Designing a minibinder against a fungal stress-response A/B barrel protein

The target is the stress-response A/B barrel domain-containing protein from Agaricomycetes.

Target sequence: MAIQHVVLSKFKADVDEAGQAKIFNIARGYLATIPQAKNAAVGPPINSRLSRGYTYGMVVTFDDSTALGAYLQHPQHLALIQALNPYTEGMMVYQIEVPDGVMSKL

Starting binder sequence: SELDRIARNTAAAMFPKASDSMKRKIADGVAEVIENDGENEDLTLEELVEKAVKAIKKKGGDVKAVDPDFNLFRQFVQVMYQVSMLLLREARKQ

Computed backbone of the complex, before any changes:
């Protein structure tokens, strides 16, 4: 069963728009090096009124729980955590298992 | 255990400026707490973090010296909890 891994985060107050753009590029760079991390997206919310104070998010698709486990332990994932840590406060992690035949590819 | 090995490798990666002794104490304390209490649904993540800080202190470690705001340490505990639950889930399918 595929897994949708969702992380919502808040930038610290001293991170400006240019700093946020740099952090998005850094995060995308790390994610691109992790073979288990498919269709990775990182960015700000389209609608800030509905974001409940979270100022950016990450969505990553994994083929199964084994791929998620490999990602969590992957040196580049641990490097991503360290790179983002100085700029981030508040984090929510939410993982959705998708039953076979539920997810459309069309 | 497999969790102990993963915790040691993960702590080494996440706390690179800590001494090797401190890395081991951090890893062993977190792994111990998750093995003993990780499936206890009456405990919050923050309560598991607090238990892990105390377990590390009993081993002679000091999380505050390594990570004064505990922000990176909470993320380490979250990673290890997720790995532990995935290992348990996979074992139960076999």

All structures and outcomes here are computational predictions, judged at the binding interface rather than measured.

Round 1. Problem: What does the replacement A13->I do in the binder's first helix? Solution: The design ranks higher and becomes the incumbent, the best so far, on which the next round builds. A13 rests against target L78 and hydrogen-bonds through its backbone to target Q82. Isoleucine keeps both contacts and also reaches target P75, while binder L72 settles against target Q82. The larger, branched side chain probably covers the nonpolar surface around target L78 more fully.

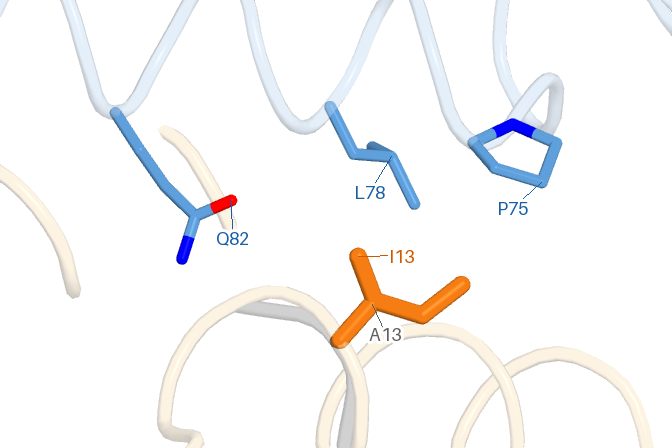
Binder A13->I beside target P75, L78 and Q82, with the old side chain gray, the new one orange and target residues blue. These views use one predicted model apiece and draw its polar contacts as dashes; a bond that most other predictions lack is treated as absent in the text.

Round 2. Problem: How does E90->S fare in the binder's fourth helix? Solution: It ranks about level, so the incumbent stays. E90 forms a hydrogen bond with target S65, whereas the shorter serine makes no lasting contact. That bond seems to contribute little, perhaps because water can satisfy the same polar groups.

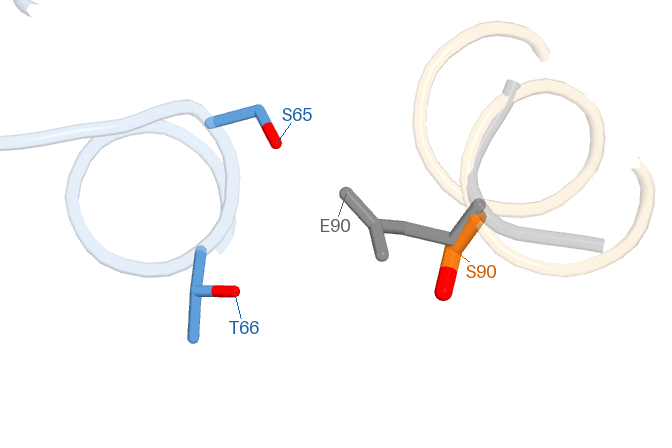
Binder E90->S with target S65 and T66.

Round 3. Problem: What follows from L72->V in the binder's fourth helix? Solution: The design ranks lower and is set aside. Binder L72 lies against target Q82 and N85, but valine only grazes N85. Both side chains are hydrophobic, so the likely difference is reach, valine being a carbon shorter.

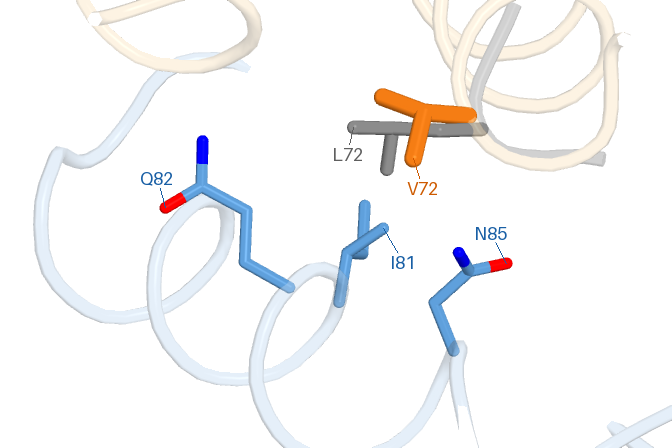
Binder L72->V near target I81, Q82 and N85.

Round 4. Problem: What if the binder's fourth helix takes L72->K and Q75->I together? Solution: The pair ranks lower than the incumbent. Lysine keeps leucine's contact with target Q82 but loses N85. Binder Q75 touches target I81 and M91 and hydrogen-bonds to N85; isoleucine lies against target I81, Q82 and N85 but cannot make that bond. Despite some new packing elsewhere, the backbones of binder I13 and M14 lose their bonds to target Q82. Either replacement could be responsible.

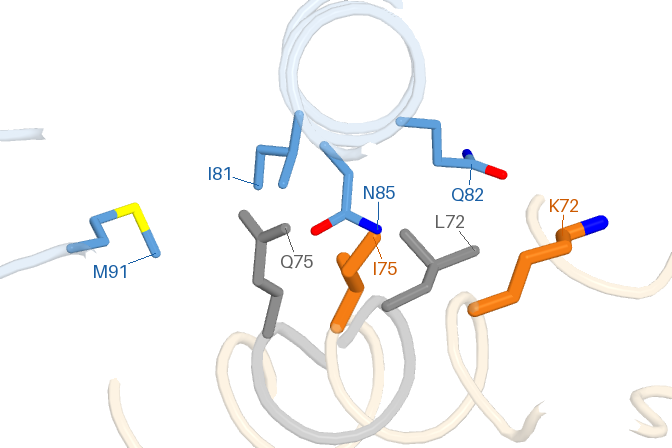
Binder Q75->I and L72->K with target I81, Q82, N85 and M91.

Round 5. Problem: Where does R89->K, near the end of the binder's fourth helix, leave the design? Solution: Its rank is essentially unchanged, and R89 stays. Arginine forms a salt bridge with target E97, which lysine hardly reaches despite carrying the same charge. The bridge appears to matter little.

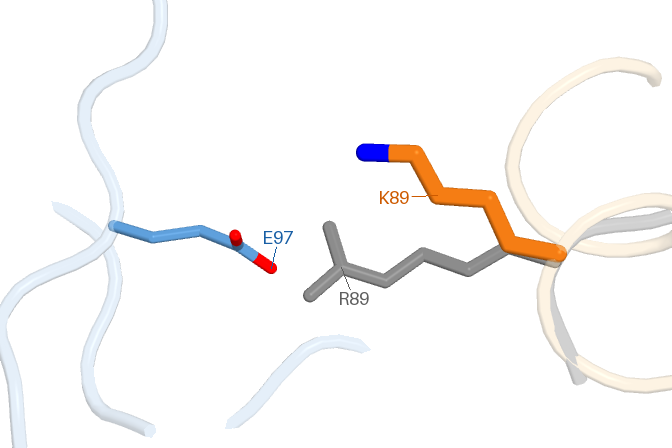
Binder R89->K opposite target E97.

Round 6. Problem: What comes of combining Q75->Y and K93->R in the binder's fourth helix? Solution: This design ranks far lower, and neither replacement is kept. Tyrosine retains the contacts with target I81 and M91, adds H77 and V93, and hydrogen-bonds to H77 instead of N85. Binder K93 only brushes target S65, while arginine forms a salt bridge with target E97. Binder I13 loses its backbone bond to target Q82. The contacts, mostly gains, do not explain so large a drop. The ring may be too bulky, but its effect is not isolated.

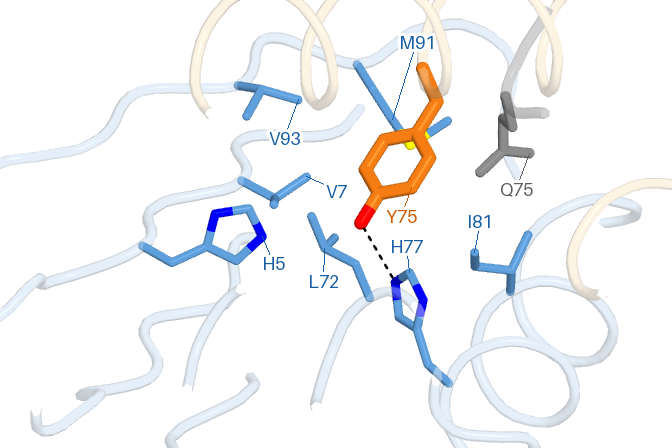
Binder Q75->Y among target H5, H77, I81, M91 and V93.

Round 7. Problem: How does the binder respond to I13->Q, F15->L and K93->I at once? Solution: It ranks lower, leaving the incumbent in place. Glutamine preserves isoleucine's contacts and adds a hydrogen bond to the backbone of target P75. Binder position 15, in a loop, has no stable target contact with either residue, and position 93 loses its faint touch on target S65. Binder M14 gives up its backbone bond to target Q82. A polar amide may suit the nonpolar patch poorly, though the other replacements could also matter.

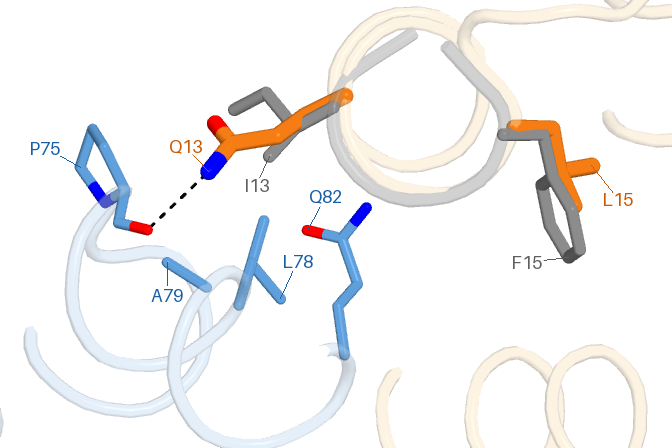
Binder I13->Q and F15->L with target P75, L78, A79 and Q82.

Round 8. Problem: What happens with Q75->N and S84->G, both in the binder's fourth helix? Solution: The result ranks higher and takes over as the incumbent. Asparagine stays against target I81 and M91, without glutamine's hydrogen bond to target N85. Binder Q78 now touches target M91 and bonds to its backbone. Binder position 84 makes no lasting contact before or after. A shorter side chain at 75 may let the helix seat more comfortably, but the credit belongs to the pair.

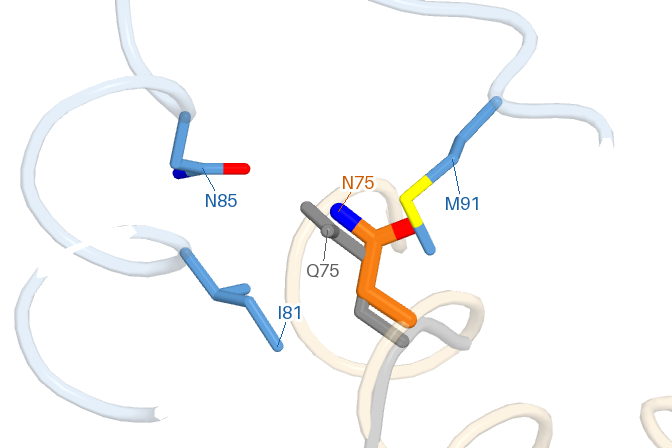
Binder Q75->N beside target I81, N85 and M91.

Round 9. Problem: What is the effect of L86->A, farther along the same binder helix? Solution: Alanine ranks far lower, so leucine remains. Binder L86 presses against target L68, while alanine has no stable contact with the target. A hydrogen bond gained between binder E90 and target S65 does not make up the difference. Cutting the side chain back to a methyl group probably leaves a gap at this end of the interface.

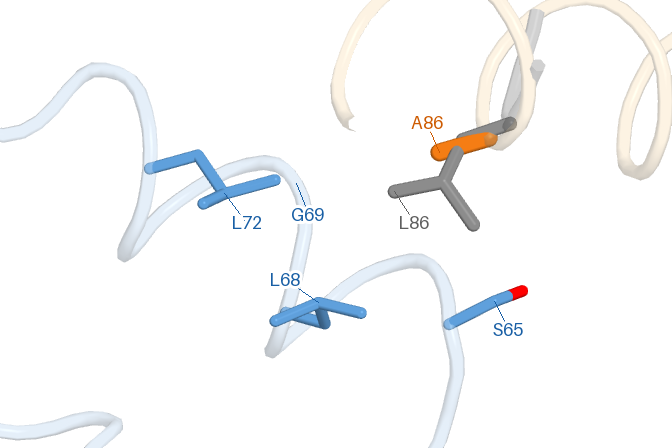
Binder L86->A facing target S65, L68, G69 and L72.

Round 10. Problem: How does N71->Q, early in the binder's fourth helix, compare with the incumbent? Solution: It ranks lower and is dropped. N71 hydrogen-bonds to the backbones of target N85 and T88 and to the N85 side chain, and leans on target E89. Glutamine keeps those bonds but leans on N85 instead. Binder L72 loses its backbone bond to target N85, and binder Q78 loses its hold on target M91. Accommodating the longer amide may displace its neighbors.

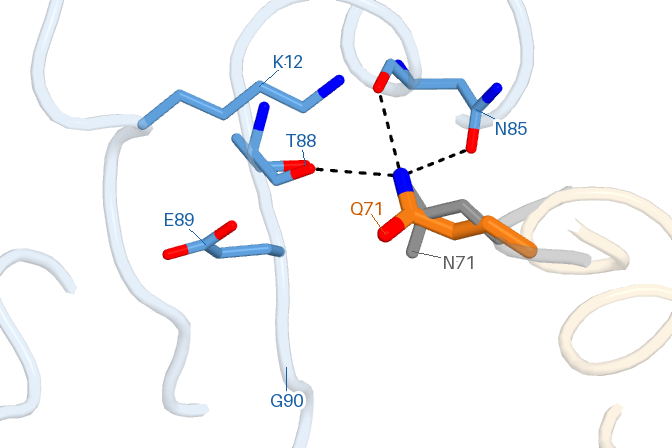
Binder N71->Q with target N85, T88 and E89.

Round 11. Problem: What does I13->V do in the binder's first helix? Solution: The two designs rank about alike, and I13 is retained. Valine loses the contact with target P75 but keeps L78 and the backbone bond to target Q82. Read alongside round 1, this suggests that a branched hydrophobic group against L78 matters more than reaching P75.

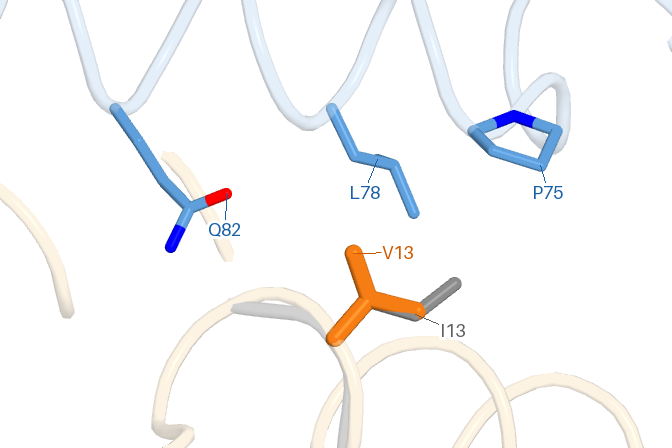
Binder I13->V near target P75, L78 and Q82.

Round 12. Problem: What if N71->D and L86->N enter the binder's fourth helix together? Solution: The combination ranks lower, and the incumbent holds. Aspartate loses asparagine's hydrogen bonds and only skims target K12 and N85. Binder N86 exchanges leucine's packing against target L68 for a bond to the backbone of target S65. Other bonds come and go, and the binder's grip on target M91 loosens. Both replacements remove contacts, so this round cannot divide the cost between them.

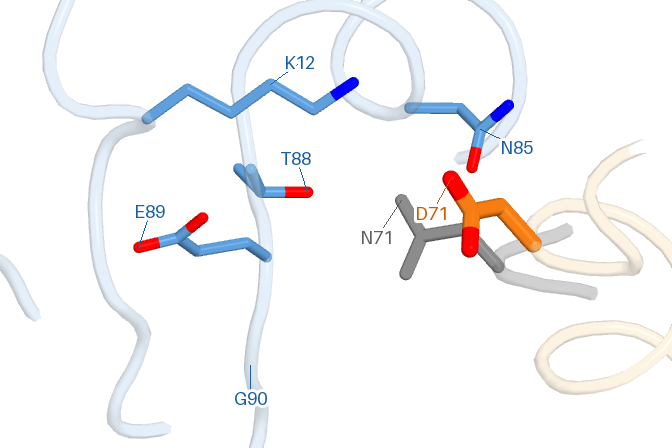
Binder N71->D with target K12, N85, T88 and E89.

Round 13. Problem: How do M14->I in the binder's first helix and V83->A in its fourth fare? Solution: Together they rank lower and are discarded. Like methionine, isoleucine meets target L78 and I81 and bonds through its backbone to target Q82. Binder V83 sits against target L72, which alanine scarcely reaches. Binder N75 also loses target I81, and binder Q78 its bond to target M91. Thinner packing at target L72 is a plausible cause, though not one this pair isolates.

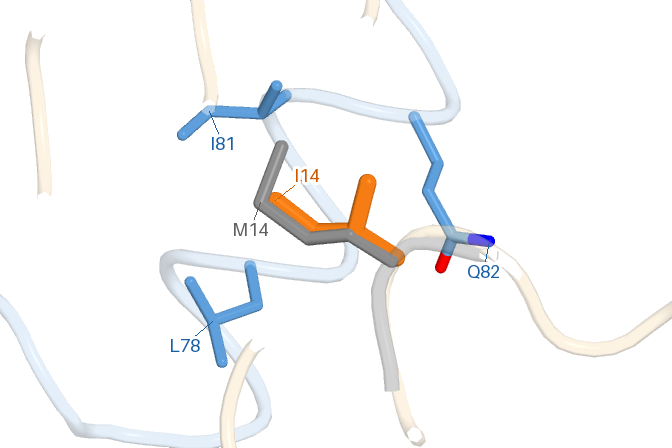
Binder M14->I beside target L78, I81 and Q82.

Round 14. Problem: What results from R89->Q in the binder's fourth helix? Solution: The ranking hardly moves, and the incumbent continues. Neutral glutamine reduces the salt bridge with target E97 to a glancing contact, and binder Q78 parts from target M91. As in round 5, the bridge looks dispensable. The Q78 contacts seem dispensable too, so their loss alone is unlikely to explain round 10.

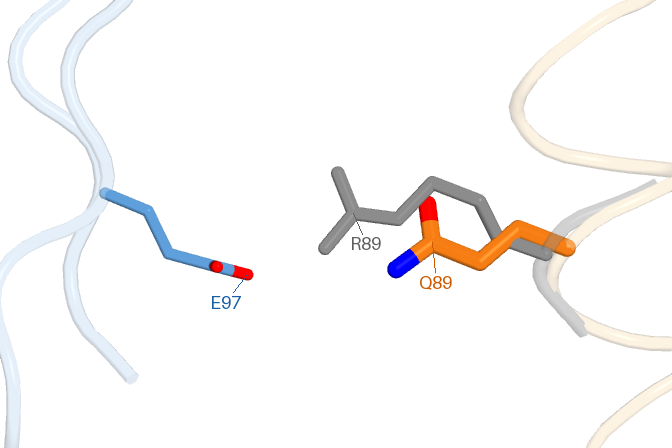
Binder R89->Q opposite target E97.

Round 15. Problem: Where does a binder carrying T10->S, D42->E and V83->I stand? Solution: It ranks higher, and all three replacements pass into the new incumbent. In the first helix, serine touches target L78 as threonine does, while binder loop position 42 has no stable target contact either way. Isoleucine extends valine's packing from target L72 to Q73 as well. Binder V79 gains target L72 and H77, binder Q78 shifts from target M91 to V93, and binder I13 loses its backbone bond to target Q82. Fuller packing around target L72 may explain the gain, although no single replacement can claim it.

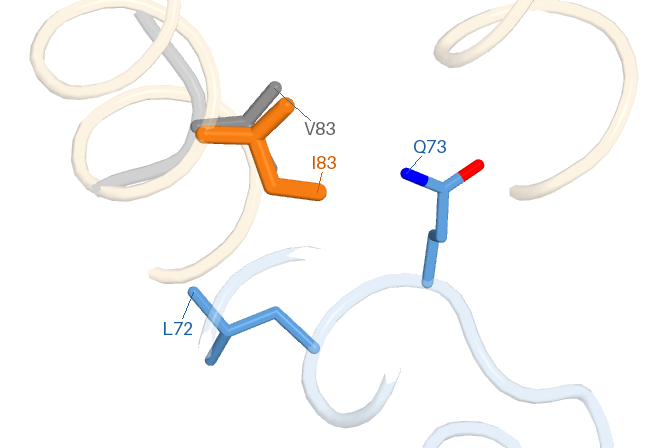
Binder V83->I with target L72 and Q73.

Round 16. Problem: What does binder N71->D do on its own? Solution: The design ranks lower, so N71 stays. The hydrogen bonds to target N85 and T88 and the packing against E89 give way to faint contacts with target K12 and N85. Binder L72, R74 and Q78 lose contacts too. Aspartate is about the size of asparagine but lacks its hydrogen-bond donor, which this stretch of target backbone probably needs.

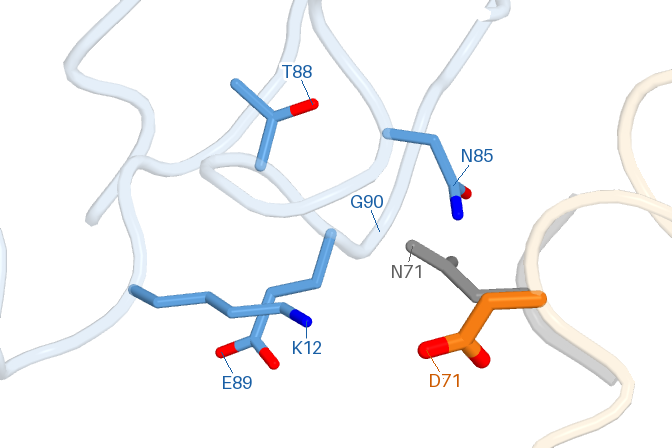
Binder N71->D near target K12, N85, T88 and E89.

Round 17. Problem: What follows when the binder takes S10->V, N71->S and Q82->T? Solution: The trio ranks lower and is not carried forward. Valine keeps target L78 and adds Q73. Serine at 71 bonds to the target N85 side chain but loses asparagine's bonds to the target backbone. In the fourth helix, threonine keeps binder Q82's contact with target L72 but not its hydrogen bond to target Q95. The shortened polar side chains may cost more than the first helix gains, but their effects cannot be separated.

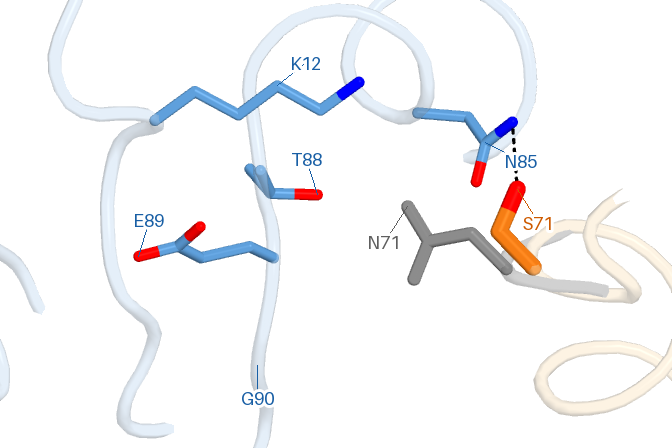
Binder N71->S beside target N85, T88 and E89.

Round 18. Problem: How does I83->A fare in the binder's fourth helix? Solution: It ranks lower than the incumbent, which keeps I83. Isoleucine covers target L72 and Q73, whereas alanine only brushes L72. Binder R74 loses its bond to the backbone of target M91, though binder Q78 regains contact with that residue. This single replacement supports the inference from rounds 13 and 15 that position 83 benefits from hydrophobic bulk.

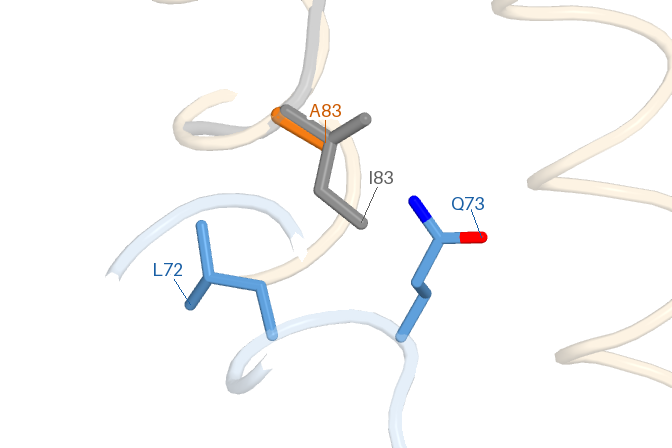
Binder I83->A facing target L72 and Q73.

The best design overall is the incumbent from round 15, carrying T10->S, A13->I, D42->E, Q75->N, V83->I and S84->G. It ranks far higher than the start, and its interface is predicted with confidence.

Final binder sequence: SELDRIARNSAAIMFPKASDSMKRKIADGVAEVIENDGENEELTLEELVEKAVKAIKKKGGDVKAVDPDFNLFRNFVQVMYQIGMLLLREARKQ

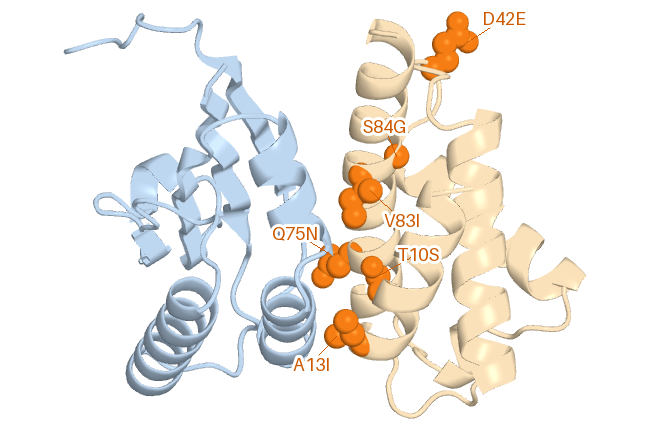
The whole final complex, with the target pale blue, the binder pale orange and side chains that differ from the start as orange spheres.

The predictions favor a binder that lays hydrophobic side chains from its first and fourth helices along the target's helical surface. Binder L86 meets target L68, binder V79 and I83 cover target L72, and binder I13 and M14 gather around target L78, with valine serving about as well at 13. At binder position 72, leucine's reach toward target Q82 and N85 is preferred.

Among polar residues, the predictions most clearly favor asparagine at binder position 71, a short amide that bonds to the backbones of target N85 and T88. A compact asparagine at binder position 75, against target I81 and M91, also appears suitable, though it is tested only alongside S84->G. The bonds from binder R89 to target E97 and from binder E90 to target S65 seem optional.

The predictions disfavor alanine at binder positions 83 and especially 86, valine at 72, and a longer or negatively charged side chain at 71. On the less certain evidence of combined replacements, they also argue against isoleucine or tyrosine at 75 and glutamine at 13, even where these add contacts.